Client: My target is a thioesterase from Pseudomonadota, with this sequence: MEAIQDAISSIDTLQHMGLEILEANDNRLHIRMPKEGNTNHLGGVYAGAIFTLAEFPFGMMYVAKIGLSEMVPVVGEMTIRYLAPASGDLFVDIQVSDDEWDQIVQGTREKGKLKLEREIEVKDADGNVNSIIKATYFSLMLPK

The starting design is a 64-residue minibinder: SISFTVFFLIILIVFALDEEDEYTIDLSDYDITDEELDQLLEWISNTENYEYELDGNILTVFKR

Folding the sequences together gives this model.
Amino acid sequence: MEAIQDAISSIDTLQHMGLEILEANDNRLHIRMPKEGNTNHLGGVYAGAIFTLAEFPFGMMYVAKIGLSEMVPVVGEMTIRYLAPASGDLFVDIQVSDDEWDQIVQGTREKGKLKLEREIEVKDADGNVNSIIKATYFSLMLPK
Amino acid sequence: SISFTVFFLIILIVFALDEEDEYTIDLSDYDITDEELDQLLEWISNTENYEYELDGNILTVFKR
Repeated sequence: MEAIQDAISSIDTLQHMGLEILEANDNRLHIRMPKEGNTNHLGGVYAGAIFTLAEFPFGMMYVAKIGLSEMVPVVGEMTIRYLAPASGDLFVDIQVSDDEWDQIVQGTREKGKLKLEREIEVKDADGNVNSIIKATYFSLMLPK
Repeated sequence: SISFTVFFLIILIVFALDEEDEYTIDLSDYDITDEELDQLLEWISNTENYEYELDGNILTVFKR
């Protein structure tokens, strides 16, 4: 919780979004983005804010769980589909099991580079899917 | 600590080989030291399915 909160506070763009952390531990990062402060010129939610909400959580979870001394995450590709107008608060809920973390760490150690693919849903307050993101990350061993 | 040059080149290689089967770098375009080059080549050698050839300053990295 505290490490994730500190990381968000250190990034100006994320700080300005007014994010509320609903739950943060090694296995879950659940975040609310208020509509207020993230509006577009038509009174809906800014598409760039939606993308940002989906983009940042996995990398922060990775760093909080694994650190940055042995291996690092990088974003390779992200594609977002906006399925509906957003007129209220939006949520992201990233869950990573202990087994998945073990597979990332061991796979990165064994292979030097591991490609990770995730599907991320951004949901409204009613639980309806607002946007779907297909994300590619790489987990990279640091050179020695 | 990690060299920025080495890390930058690793990222270029990884991104290029996600799309292509080989990628060529003219190392003379970078201020790479002998130590940094050794680190880069060792990293490539330890990465599954990557191979390299070095001819002077021309580094080619292959995905098997």

How does it sit on the target?

Consultant: The structures and binding changes here are all computed from predicted interfaces, not measured. On the binder's first helix, Phe7, Ile11, Val14 and Phe15 cover a hydrophobic target patch that includes Val74, Phe138, Leu140 and Leu142, while Asp18 pairs with target Lys115. Binder Ile2, Val6, Ile10 and Trp43 gather around target Pro143, and binder Glu48 and Tyr50 meet target Lys111 and Lys113. This design is our reference until another outranks it.

Client: What does Phe7Trp + Phe15Glu do?

Consultant: It is predicted to bind far worse. In the reference, Phe7 rests against target Val72 and Leu142, and Phe15 against Val74, Gly76 and Phe138. The new design cannot be placed reliably. Burying a carboxylate is probably costly, though the bulkier tryptophan may contribute.

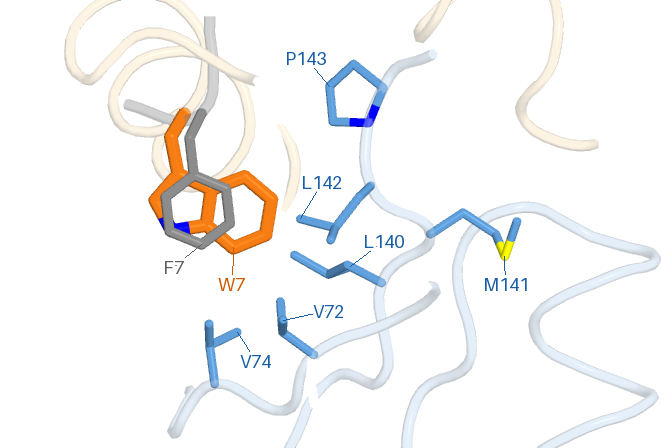
Phe7Trp near target Val72, Val74 and Leu142, with the old side chain gray, the new one orange and target residues blue. The close-ups each come from a single predicted structure, whose polar contacts are dashed; the text follows the consensus of the predictions, so the two can differ.

Client: And Thr47Ser + Glu48Asp?

Consultant: Computed binding goes down sharply. In this binder loop, Thr47 grazes target residues 111 to 113, while Glu48 lies against Lys111 and shares a backbone hydrogen bond with it. Both replacements are conservative, and with no dependable pose, the contacts do not explain so large a loss.

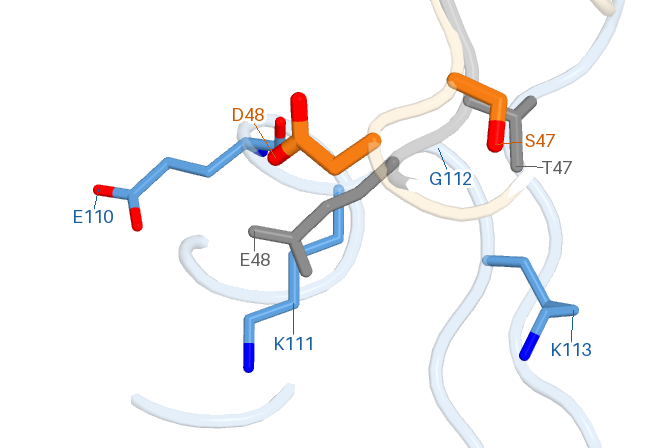
Thr47Ser + Glu48Asp overlaid on the reference pose, beside target Lys111, Gly112 and Lys113.

Client: How about Val14Phe + Glu48Trp?

Consultant: It ranks far worse. Val14 normally nestles among target Lys113, Phe138 and Leu140, and Glu48 sits against Lys111. Large rings may crowd either site, but the new arrangement is too uncertain to tell.

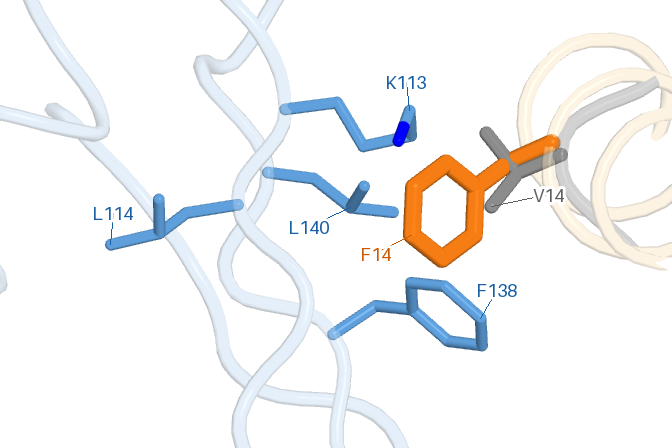
Val14Phe superimposed on the reference pose, among target Lys113, Phe138 and Leu140.

Client: What about Glu35Lys + Trp43Met, on the second helix?

Consultant: Predicted binding is greatly reduced, and no trustworthy placement emerges. Glu35 has no lasting target contact, whereas Trp43 leans on target Pro143 and hydrogen-bonds to the Met141 backbone. Methionine lacks tryptophan's ring NH, making it the likelier cause, although the charge reversal could matter too.

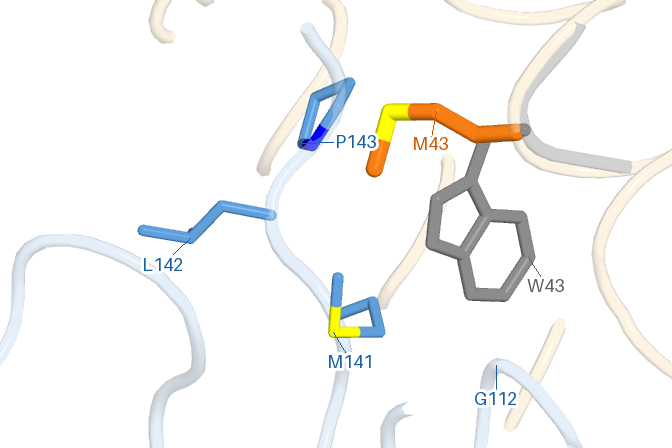
Trp43Met laid onto the reference pose, near target Met141 and Pro143.

Client: What happens with Val14Trp + Phe15Gln?

Consultant: The modelled interface deteriorates severely. The original side chains both touch target Phe138, and their successors have no reliable position. Extra bulk at 14 and a polar amide at 15 could each disrupt that hydrophobic fit.

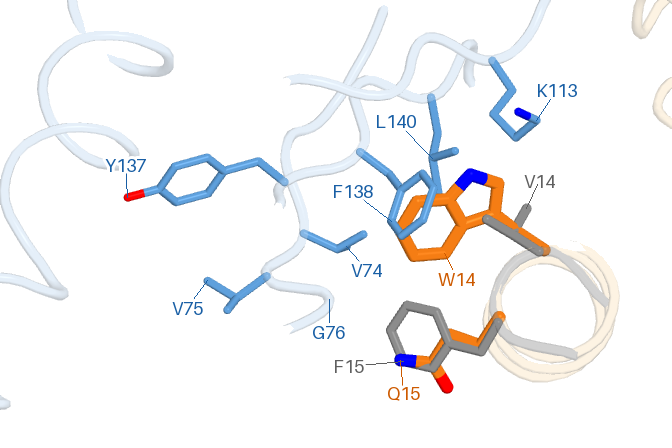
Val14Trp + Phe15Gln overlaid on the reference pose, with target Val74, Phe138 and Leu140.

Client: And Phe7Tyr + Phe15Trp?

Consultant: That design is predicted to bind worse. Tyr7 only brushes target Val72 and Val74, giving up phenylalanine's closer fit against Val72 and Leu142. Trp15 retains target Val74 and Phe138, loses Gly76 and adds a hydrogen bond to the Val75 backbone. The new bond apparently does not make up for the lost packing.

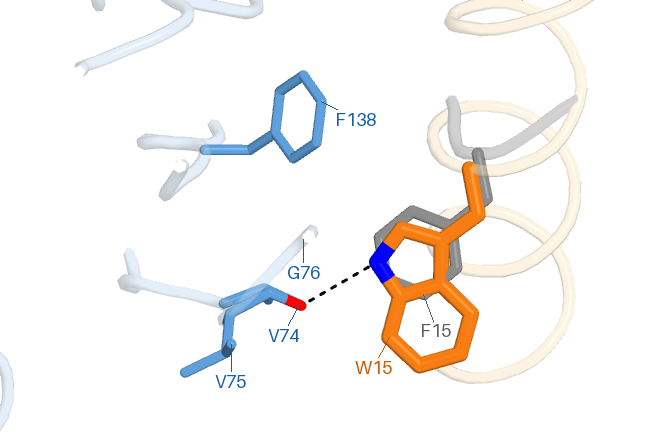
Phe15Trp beside target Val74, Val75, Gly76 and Phe138.

Client: How does Gln39Tyr + Glu48Ala fare?

Consultant: It ranks far worse. Gln39 hydrogen-bonds to the backbone of target Lys144, while Tyr39 finds no steady partner. Ala48 keeps both the contact and the backbone bond with target Lys111. That points toward position 39, but removing a negative charge near several target lysines may also hurt.

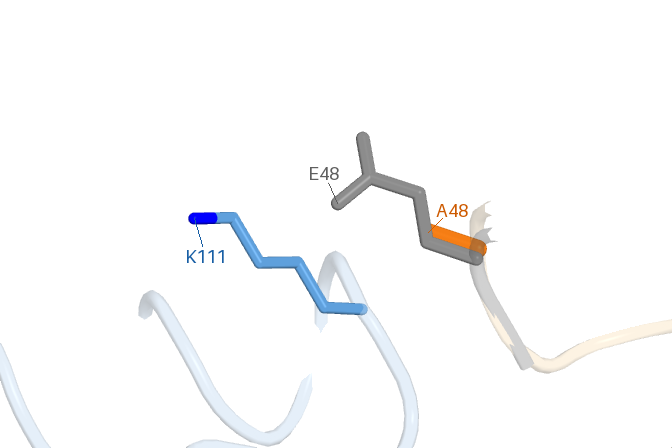
Glu48Ala next to target Lys111.

Client: What does Ile11Ala + Phe15Leu give?

Consultant: Computed binding goes down. Ala11 loses isoleucine's contact with target Val74 and scarcely reaches Leu140, while Leu15 keeps only Phe138. Binder Phe7 now meets target Val74 and binder Thr47 meets Gly112, but the smaller side chains seem to leave the patch less well covered.

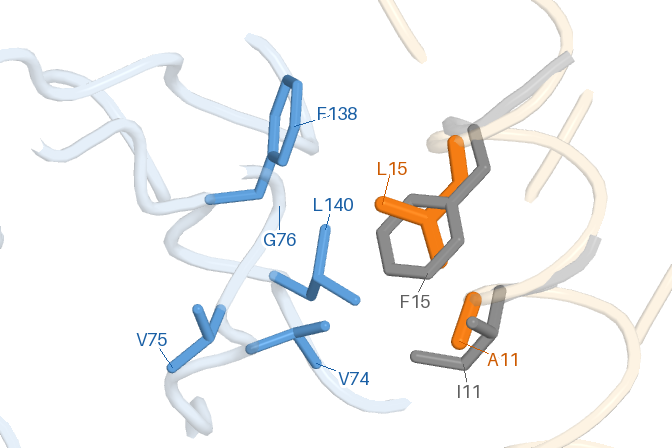
Ile11Ala + Phe15Leu facing target Val74, Phe138 and Leu140.

Client: And Phe15Trp + Asp18Ser?

Consultant: Predicted binding is much reduced, with no dependable pose. Asp18 touches target Phe138 and forms a salt bridge with Lys115, which neutral serine cannot do. The earlier design containing Phe15Trp suffers less, suggesting that Asp18 matters, though neither design isolates a replacement.

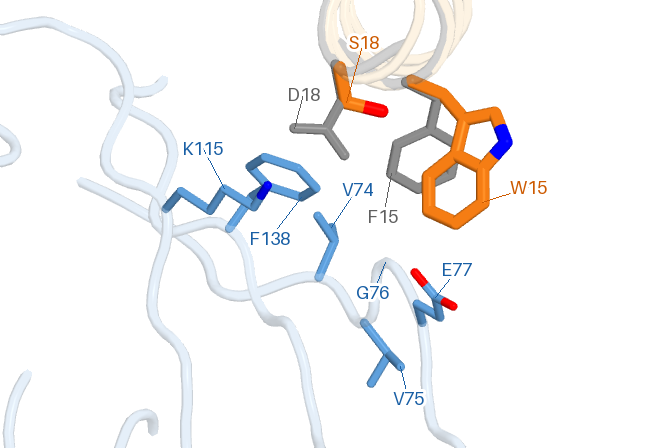
Phe15Trp + Asp18Ser superimposed on the reference pose, near target Val74, Lys115 and Phe138.

Client: What about Ile11Tyr + Tyr50Asp?

Consultant: It ranks worse. Tyr11 contacts target Val74 as isoleucine does. On the binder's second strand, Asp50 trades tyrosine's packing against target Lys113 for a salt bridge, and binder Thr47 also settles against that lysine. These contacts do not clearly explain the loss; perhaps an exposed charge pair is worth less than the ring.

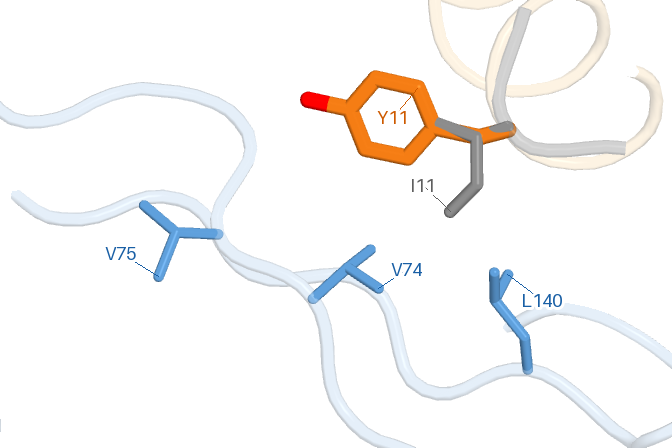
Ile11Tyr beside target Val74, Val75 and Leu140.

Client: How does Ile2Thr + Gln39Asp do?

Consultant: It is predicted to bind better and becomes the reference. Thr2, near the binder's N-terminus, keeps isoleucine's contact with target Pro143. Asp39 lies against target Lys144 in place of glutamine's hydrogen bond to its backbone. A negative charge near that lysine may help, but the two replacements' effects cannot be separated.

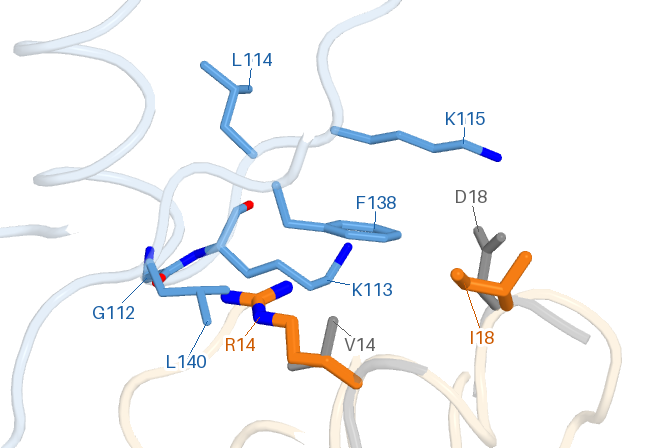
Ile2Thr near target Leu142 and Pro143.

Client: Going back to the step just before that, what does Val14Arg + Asp18Ile do to the starting design?

Consultant: Computed binding goes down steeply against that design, and the binder cannot be placed with confidence. Arginine brings a long, charged chain to valine's niche among target Lys113, Phe138 and Leu140, while isoleucine cannot form Asp18's salt bridge with Lys115. Both changes plausibly suit this lysine-rich surface poorly, so only Ile2Thr + Gln39Asp is carried forward.

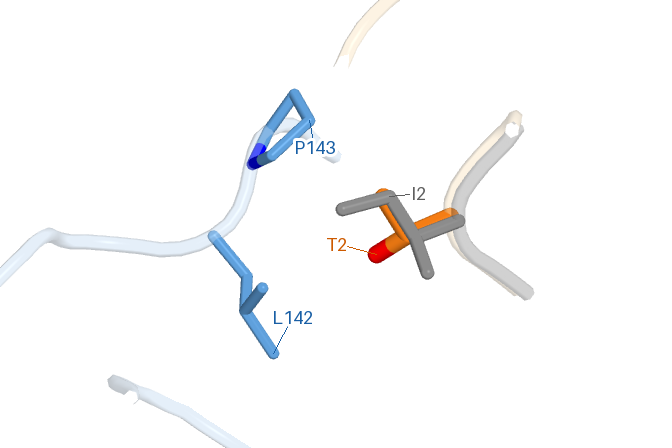
Ile2Thr beside target Leu142 and Pro143.

Client: On that new reference, what about Ile10Ala + Phe15Val?

Consultant: The modelled interface deteriorates. Ala10 hardly reaches target Pro143, which Ile10 rests on, and Val15 loses steady contact with Val74, Gly76 and Phe138. Binder Thr2 gains a hydrogen bond to the Pro143 backbone, but binder Glu19 comes close to target Glu77. Lost packing and charge repulsion probably outweigh the gain.

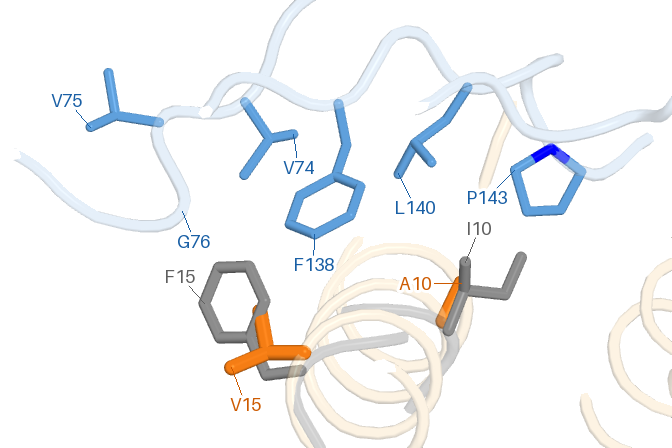
Ile10Ala + Phe15Val with target Val74, Phe138 and Pro143.

Client: And Thr47Val + Arg64Gln?

Consultant: Computed binding goes up, and both replacements join the reference. Valine swaps threonine's hydroxyl for a methyl, turning a glancing touch into close contact with target Gly112 and Lys113. Binder position 64 has no steady contact before or after, so Val47 is the likelier contributor, though removing a positive charge could help.

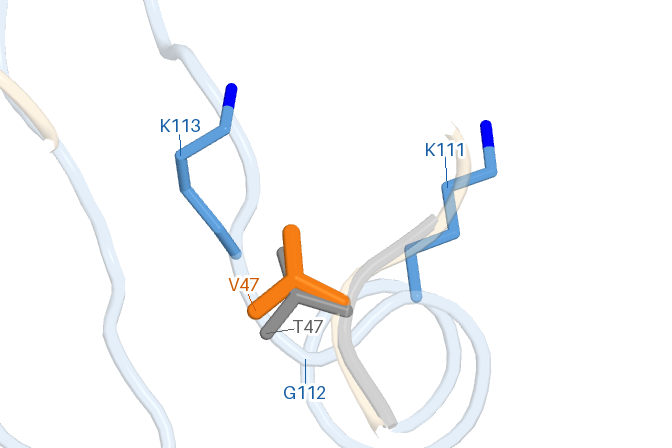
Thr47Val beside target Lys111, Gly112 and Lys113.

Client: What does Phe7Leu + Ile10Val do?

Consultant: Predicted binding is improved, making this the reference. Leu7 gives up phenylalanine's fit against target Val72 and Leu142, only skimming Leu142 and Pro143. Val10 loosens the contact with Pro143 and grazes Leu140. Meanwhile, binder Thr2 gains a hydrogen bond to the Pro143 backbone. Smaller side chains may let the N-terminus settle, although that bond also appears with Ile10Ala + Phe15Val and cannot be the whole explanation.

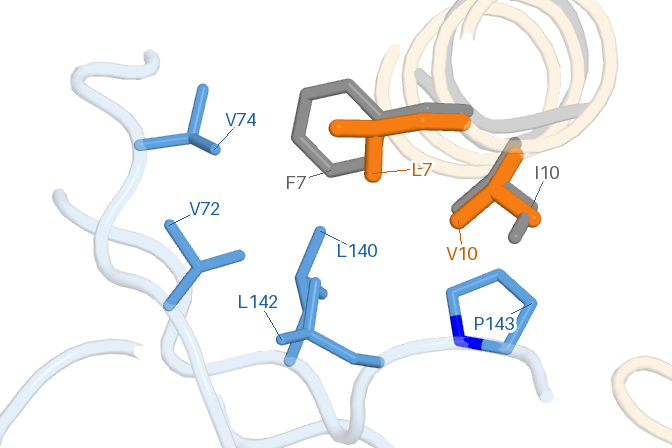
Phe7Leu + Ile10Val near target Val72, Leu140, Leu142 and Pro143.

Client: And Leu7Ile + Trp43Met?

Consultant: It ranks far worse. Ile7, like leucine, makes only light contact. Met43 lies against target Leu140, Leu142 and Pro143 but loses the hydrogen bond to Met141. Binder Val10, Asp18 and Asp39 gain contacts, yet Thr2 loses its bond to target Pro143, Val6 leaves that proline, and Val14 leaves Leu140. Both designs containing Trp43Met fare badly, suggesting that tryptophan anchors this region.

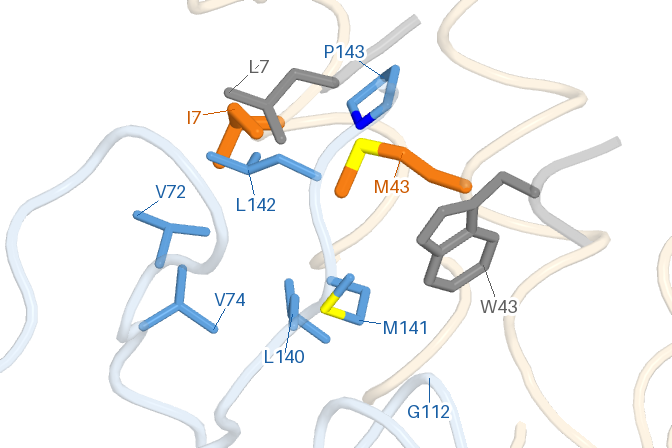
Leu7Ile + Trp43Met with target Val72, Val74, Met141, Leu142 and Pro143.

Client: Which design comes out best overall?

Consultant: The one carrying Ile2Thr + Phe7Leu + Ile10Val + Gln39Asp + Thr47Val + Arg64Gln. It is predicted to bind far better than the start, and its confidently modelled interface includes a salt bridge from binder Glu42 to target Lys144. Its sequence is: STSFTVLFLVILIVFALDEEDEYTIDLSDYDITDEELDDLLEWISNVENYEYELDGNILTVFKQ

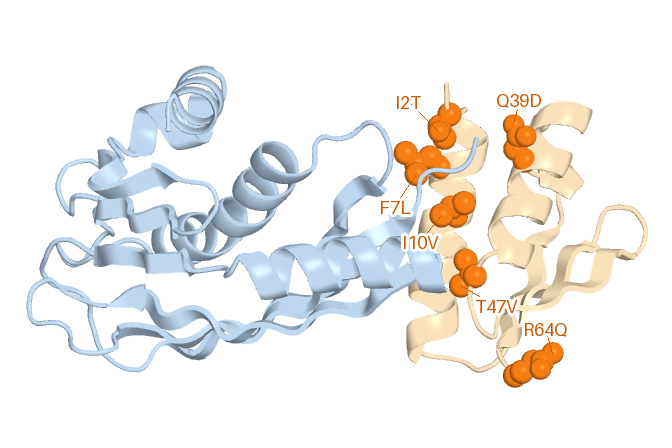
The whole final complex, with the target pale blue, the binder pale orange and side chains that differ from the start as orange spheres.

Client: So what does this target want from a binder?

Consultant: Because the replacements come in pairs, individual preferences are inferences. Over target Val74, Phe138 and Leu140, the predictions favor a hydrophobic helix face with Ile11, a compact Val14 and an aromatic Phe15. Around target Met141 and Pro143, they favor binder Trp43 and Thr2 for hydrogen bonds to the backbone, supported by Val6 and modest aliphatic side chains at 7 and 10.

For the target's lysines, they favor acidic binder residues at 18, 39, 42 and 48, with Val47 and Tyr50 lying against Lys113. They argue against bulk at 14, smaller or polar side chains at 15, methionine at 43, and giving up the Asp18 salt bridge.